Substitutions in a nanobody against ribonuclease VapC

The target was ribonuclease VapC: MIYLDSAAVIKMLRREEETPDLIAWLNDHGGVPLVSSVLVEVEVPRALRRAAPQALVGVPAVLGRLYRVEIDAGVRAAAGAYAEPLLRSLHAIHLATAETLARQAGGDFVAFVTYDRRLLEAAKAAGLAVASPGMN

The starting nanobody, numbered sequentially along its chain, was: QVQLQESGGGLVQAGGSLRLSCAASGYTVSDYSNAWYRQAPGKEREFVAAIFGKRLIFYADSVKGRFTISRDNAKNTVYLQMNSLKPEDTAVYYCAANRYSGGKPEEYWGQGTQVTVSS

Folding the sequences together gives this model.
């Protein structure tokens, strides 16, 4: 599976600098299921209403390509337990969700996709394979 | 040589059921993640259902409660049971198998089977 955070999902809905490289990378993995947290159901439309309201029409189609994981008690406990004090709450939920899935999927976890440098470093420190297509 | 062959597609009335099969050769289905995707005319390919590892199963919201993915290791086959079919389920259905081992992706696709749901 490929885990996408909200910033990665937004790049699928509005063209940003990294969008062409992200789309090409996803197409190279076209048979790999895409997953995220239920947070994207709130974060993505909230961000688009602020920055690109014309892209809101595409939200159902893009979210329909993802499996969205619930924030259960295990995920909440893991998210609250990260030692890094600069890891923000919503990023901690994405990371805990992805770590839980990686543990359950074993070798079937391909990458955690984010464009936030702190979250990228936290994912690496957690032992996750990471990707940020198009980021310099 | 690896091959995935979908079968079980066809024409069905709304409210009906179909069972899709994905017969695998050249690999063992239990060693891979197994997924179903669909593509309607003029639309992007969308996720339907997947099995990861032993028991991790995901469904798209649009099919949850109506479709069931399963695996028969003895027959080396993955199934998609589709109940309560709607015209919106009309698409070409593809099976896929994935494994990411030692940093090397393995990805295989079937050729697709047409499902048409008439109202």
């Amino acid at each position: 599976m490929i885990y996408l955070d909200s910033a990665a999902v937004i790049k699928m809905l509005r063209r940003e600098e990294e969008t062409p490289d992200l789309i090409a990378w996803l197409n190279d993995h076209g048979g790999v299921p895409l997953v995220s947290s239920v947070l994207v159901e709130v974060e993505v439309p909230r961000a688009l209403r602020r920055a690109a309201p014309q892209a809101l029409v595409g939200v159902p189609a893009v979210l329909g390509r993802l499996y969205r994981v619930e924030i259960d008690a295990g995920v909440r406990a893991a998210a609250g337990a990260y030692a890094e004090p600069l890891l923000r709450s919503l990023h901690a939920i994405h990371l805990a969700t992805a770590e839980t899935l990686a543990r359950q999927a074993g070798g079937d976890f391909v990458a955690f996709v984010t464009y936030d440098r702190r979250l990228l470093e936290a994912a690496k420190a957690a032992g996750l394979a990471v990707a940020s297509p198009g980021m310099n | 040589q690896v091959q995935l062959q979908e079968s079980g597609g066809g024409l069905v009335q709304a409210g009906g059921s179909l069972r899709l099969s994905c017969a695998a050769s050249g690999y063992t289905v239990s060693d891979y993640s197994n997924a179903w995707y669909r593509q309607a005319p003029g639309k992007e390919r969308e996720f339907v259902a997947a099995i990861f590892g032993k028991r991790l199963i995901f469904y798209a919201d649009s099919v949850k409660g109506r479709f069931t993915i399963s695996r028969d290791n003895a027959k080396n086959t993955v199934y998609l049971q589709m109940n309560s079919l709607k015209p919106e389920d009309t698409a070409v259905y593809y099976c896929a198998a994935n494994r990411y081992s030692g940093g090397k992706p393995e990805e295989y696709w079937g050729q697709g089977t047409q499902v048409t749901v008439s109202s």

All structures and outcomes here were predicted rather than measured, and real binding may differ.

The first mutant combined A35R in CDR1 with L56F and Y59L in CDR2, which left the predicted hold on the target looser than that of the starting design. Neither nanobody could be placed reliably on the target, so contacts could not explain the loss, and no single substitution could be blamed. The starting design remained the baseline.

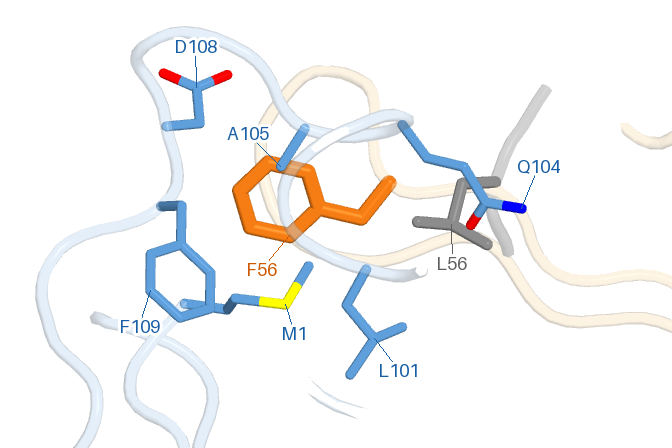
L56F, with the old side chain in gray, the new one in orange, and target residues including Leu101, Gln104 and Ala105 in blue. These views use one predicted model apiece and draw its polar contacts as dashes; only those that persist from model to model count as bonds in the text.

With S33V in CDR1, the nanobody was predicted to grip the target worse. A small hydroxyl side chain gave way to a branched hydrophobic one, but the binding geometry was too uncertain to suggest why that hurt. Ser33 stayed.

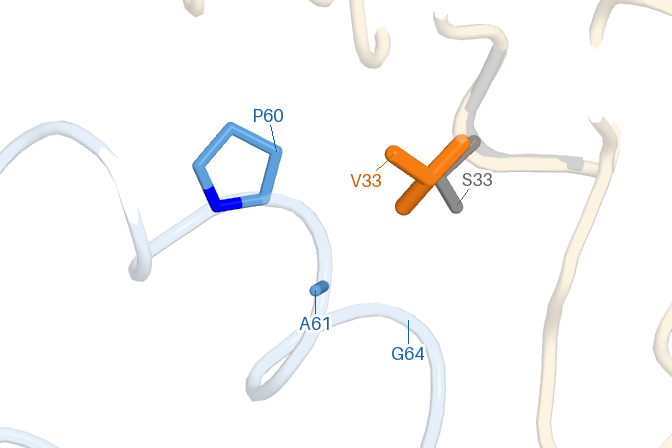
S33V, with the old binder laid onto the new pose, near target Pro60, Ala61 and Gly64.

Given F58I in CDR2, computed binding stayed about level. The position lost its aromatic ring while remaining hydrophobic. With neither complex well defined, this said little about what the position needed, and Phe58 was retained.

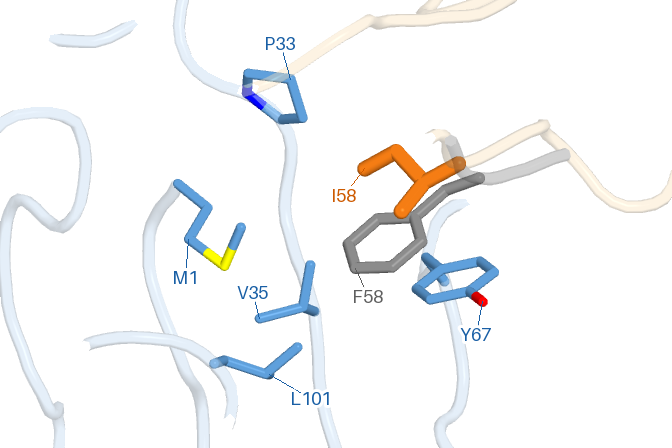
F58I with target Met1, Pro33, Val35, Tyr67 and Leu101.

When introduced into CDR3, P105L improved predicted binding. The nanobody now took up a well-defined position, with Leu105 resting against target His29 and Val32. Leucine reaches farther than proline and frees the backbone from proline's ring, so either better packing or a better loop shape may have helped. This mutant became the baseline.

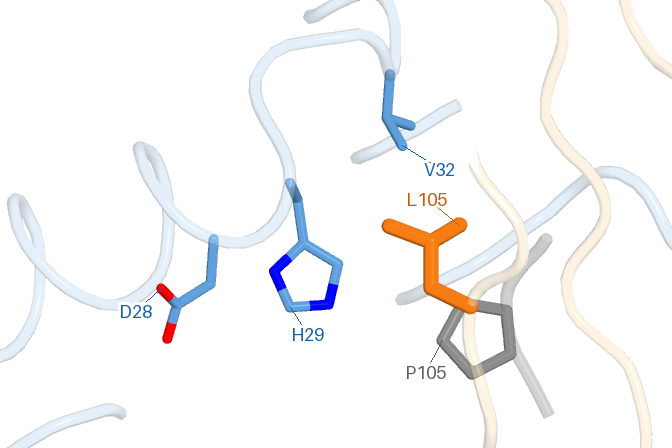
P105L with target Asp28, His29 and Val32.

Y59S in CDR2 left the stability of the modelled complex about unchanged. Tyr59 only grazed target Tyr67, and serine did the same. The ring apparently contributed little to the interface, but removing it brought no advantage, so Tyr59 stayed.

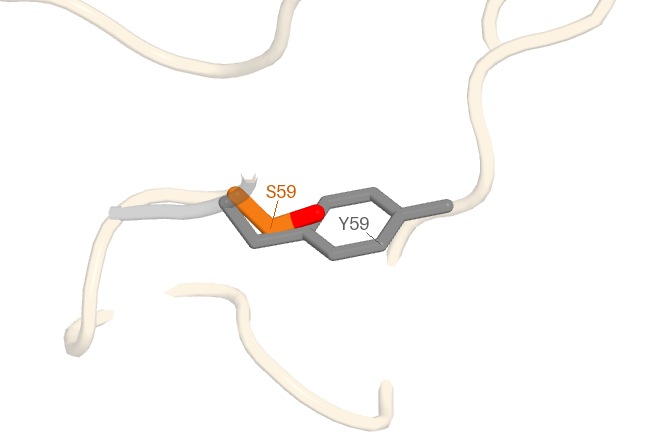
Y59S, with no target residue close enough to be drawn.

G53R in CDR2 made the predicted hold far tighter than the baseline's. Gly53 had offered only a backbone hydrogen bond to target Asp108. Arginine kept that bond, lay against Asp108, formed a salt bridge with it, and hydrogen-bonded to the backbone of target Gly107. Pairing a positive side chain with the acidic residue probably drove the gain, even though binder Ser33 lost its own packing against Asp108. G53R was carried forward.

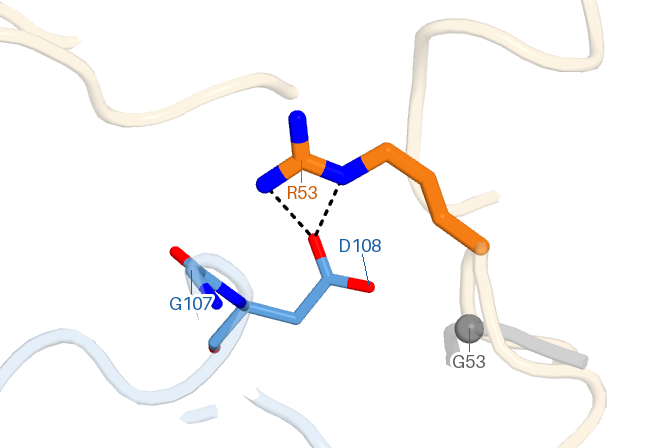
G53R with target Gly107 and Asp108.

With S33V and N34H in CDR1 and E107R in CDR3, the nanobody was expected to grip the target better. Where Ser33 had only brushed target Asp108, Val33 fitted against both that residue and target Pro33. Position 34 had no lasting target contact before or after. Binder Glu107 had touched target Gly31 and bonded to its backbone, whereas Arg107 hydrogen-bonded to the backbones of target Asn27 and Asp28 and lay along Asp28 and His29.

The framework contacts shifted too. Binder Glu44 met target Ala61, and binder Phe47 traded target Pro33 for Tyr67 and a backbone-to-backbone hydrogen bond with Gly64. Binder Arg53 lost its bond to target Gly107, and binder Asp61 its salt bridge to target Arg68. No substitution could take sole credit, and S33V alone had hurt in the starting background. All three entered the baseline.

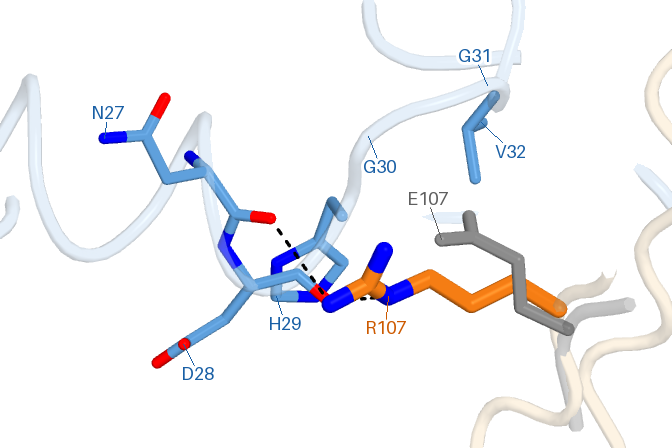
E107R with the target stretch from Asn27 to Val32.

Given Y59W, predicted binding dropped. Tryptophan, like tyrosine, made only glancing contact with target Tyr67. Elsewhere, binder Asp61 regained its salt bridge and binder Asn98 bonded to the backbone of target Gly31, while binder Glu44 left target Ala61. Since serine had been tolerated here, the extra bulk may have been unwelcome, though the contacts gave no clear cause. The baseline stood.

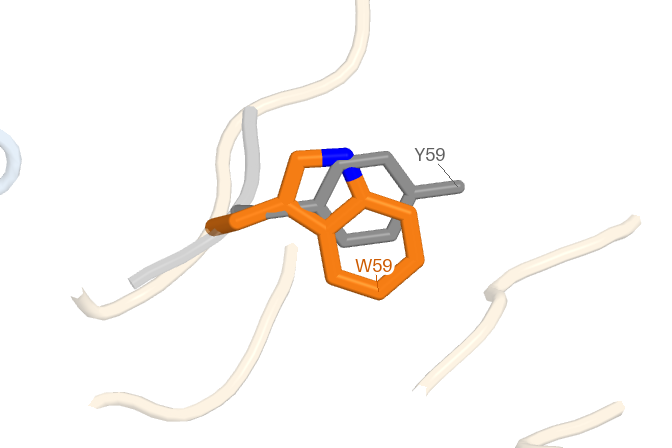
Y59W, with no target residue near enough to appear.

Introducing F58S severely impaired predicted binding. Phe58 had nestled among target Met1, Val35, Tyr67 and Leu101, and with serine the nanobody could no longer be positioned with confidence. A small polar side chain presumably could not cover this hydrophobic patch. Isoleucine, tolerated earlier, had at least been nonpolar, although it was tested before the complex was well defined. Phe58 was kept.

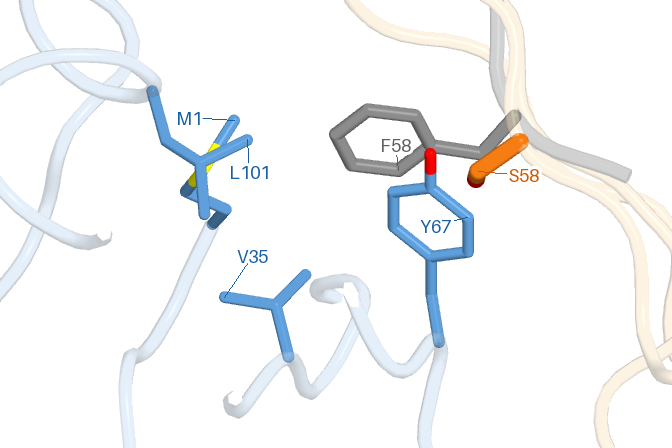
F58S with target Met1, Val35, Tyr67 and Leu101.

A96I, at the base of CDR3, destabilized the modelled complex. Isoleucine pressed against target Gly31, which alanine had scarcely reached. Binder Asn98 and Arg107 gained hydrogen bonds to the target backbone nearby, and the Asp61 salt bridge returned. However, binder Glu44 lost target Ala61, and binder Phe47 lost both its bond to target Gly64 and its packing against Arg65. The larger side chain may have improved the local fit at the framework's expense, and it was not adopted.

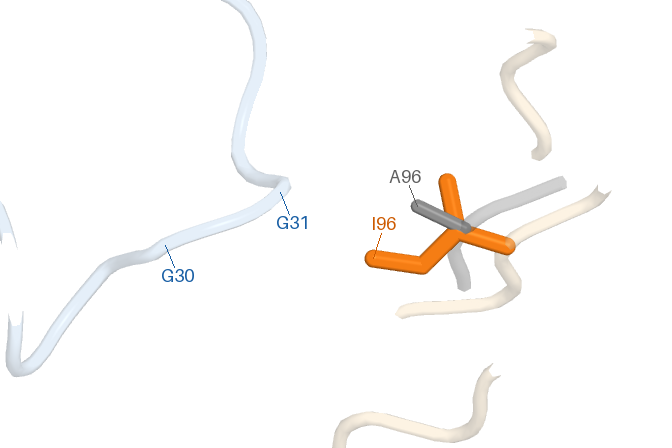
A96I with target Gly30 and Gly31.

R107G left the predicted hold about as it was. Glycine gave up all of the arginine's contacts with target Asn27, Asp28 and His29, while binder Asn98 gained a hydrogen bond to the backbone of target Gly31. Either the arginine's contacts were worth little, as is common for flexible surface side chains, or the new bond compensated. Arg107 remained in the baseline.

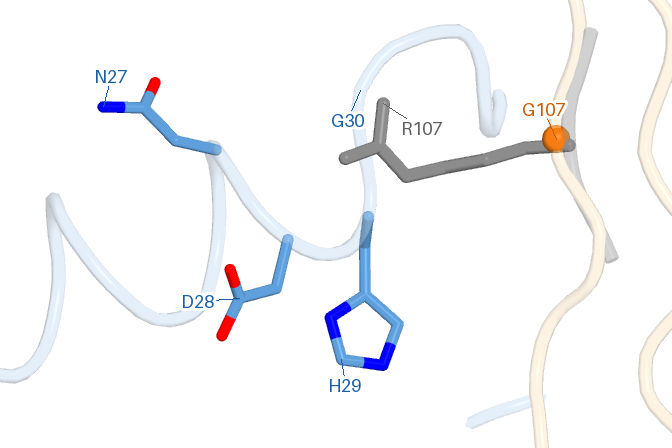
R107G with target Asn27, Asp28, His29 and Gly30.

With V33L, Y59M and N98W, one in each CDR, the computed grip was far worse. Leu33 kept contact with target Asp108 but lost Pro33, and Met59 still only skimmed target Tyr67. Asn98 had leaned on target Val32, whereas Trp98 also reached Met1, Pro33 and Asp108. Binder Leu56 picked up target Ala105, and binder Glu44 lost Ala61. Two enlarged side chains may have competed for space around Pro33 and Asp108, but their effects could not be separated. None of the three was kept.

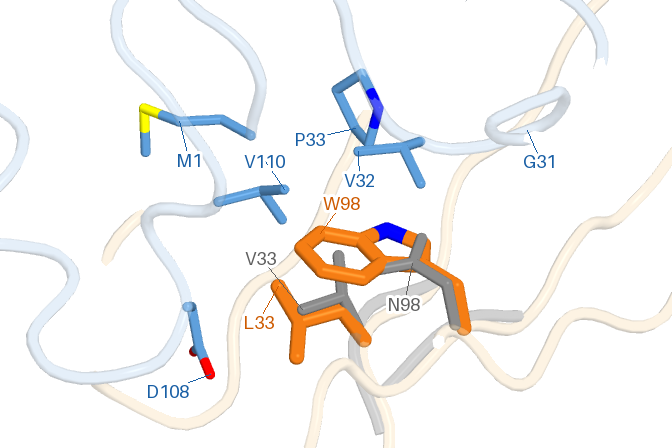
N98W and V33L with target Met1, Gly31, Val32, Pro33, Asp108 and Val110.

Given R53N, expected binding dropped sharply. Asparagine preserved the backbone hydrogen bond to target Asp108 but lost the packing and the salt bridge. New contacts from binder Asn98 to target Gly31 and from binder Arg107 to target Gly30 did not make up the difference. Both glycine and asparagine thus fell far short of arginine, suggesting that its charge and reach were what mattered. Arg53 stayed.

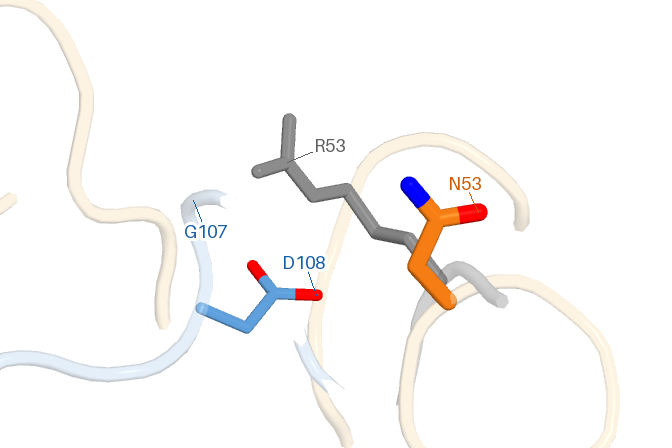
R53N with target Gly107 and Asp108.

When introduced into CDR3, Y100L had no appreciable effect on predicted binding. Leucine sat against target Val110 as tyrosine had, and binder Arg107 added packing and a hydrogen bond at target Gly30. A nonpolar surface seemed sufficient opposite the valine, with no evident need for the ring or hydroxyl. The baseline kept Tyr100.

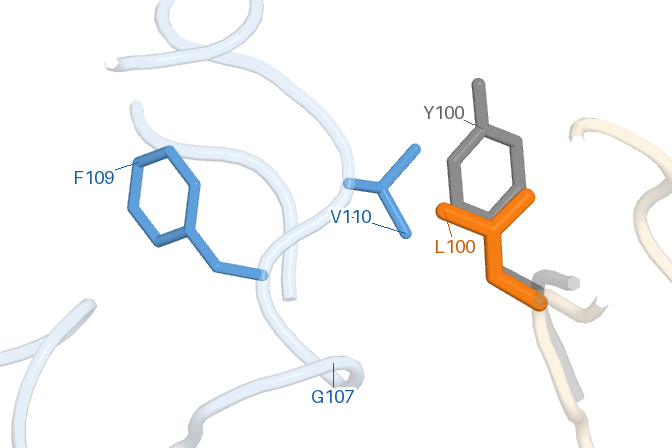
Y100L with target Gly107, Phe109 and Val110.

Together, K54E, F58E and R107I greatly destabilized the predicted complex. In CDR2, Lys54 had lightly touched target Gln104, Ala105, Gly106 and Asp108, while Glu54 brushed only Gln104. Glu58 retained only target Tyr67 from the hydrophobic patch. Ile107 exchanged the arginine's hydrogen bonds for packing against target His29, Gly30 and Val32, and binder Phe47 lost target Arg65. In light of F58S, losing the phenylalanine was the likeliest cause, although a negative charge near target Asp108 may also have hurt. These substitutions were not tested separately, and none was retained.

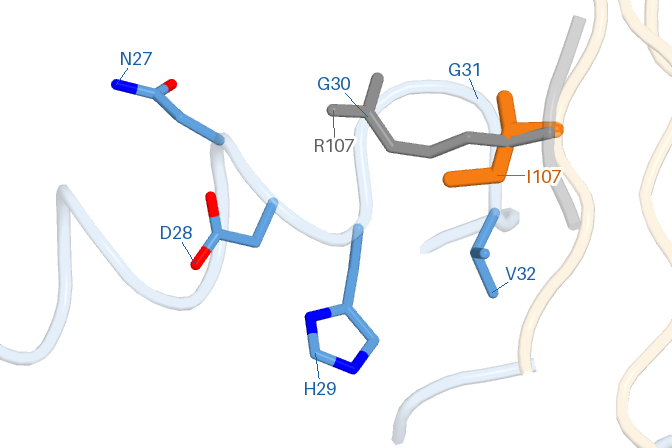
R107I with the target stretch from Asn27 to Val32.

The best design carried S33V, N34H, G53R, P105L and E107R, and was predicted to bind far better than the start, through a confidently modelled interface. Its sequence was: QVQLQESGGGLVQAGGSLRLSCAASGYTVSDYVHAWYRQAPGKEREFVAAIFRKRLIFYADSVKGRFTISRDNAKNTVYLQMNSLKPEDTAVYYCAANRYSGGKLERYWGQGTQVTVSS

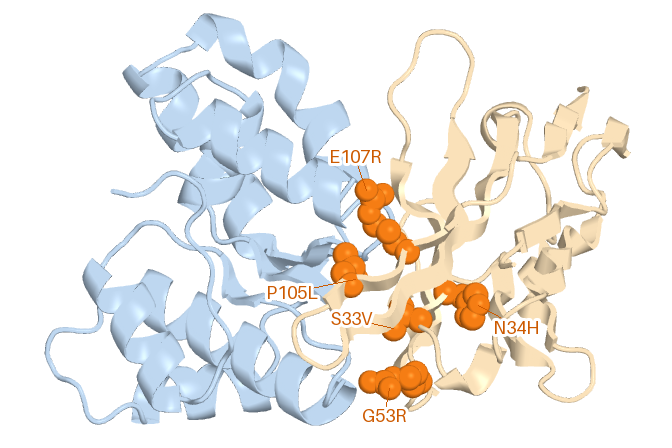
The whole final complex, with the target in pale blue, the binder in pale orange, and side chains that differ from the start as orange spheres.

Above all, the predictions favored two anchors in CDR2: a long, positive arginine at binder position 53 to pair with target Asp108, and a large, hydrophobic phenylalanine at 58 to cover target Met1, Val35, Tyr67 and Leu101. They also favored leucine at 105 against target His29 and Val32. Valine at 33, against target Pro33 and Asp108, was favored only as part of a set with His34 and Arg107. Binder Tyr37, Phe47, Phe52 and Trp109 supplied further aromatic contacts but were never varied.

The predictions tolerated serine at binder position 59, leucine at 100 and glycine at 107. They disfavored a short neutral residue at 53, a polar one at 58, added bulk at 59 or 96, and the combination that enlarged 33 and 98. Those bulkier mutants all lost the contact between binder Glu44 and target Ala61, which suggested avoiding new contacts that come at the cost of the framework's fit.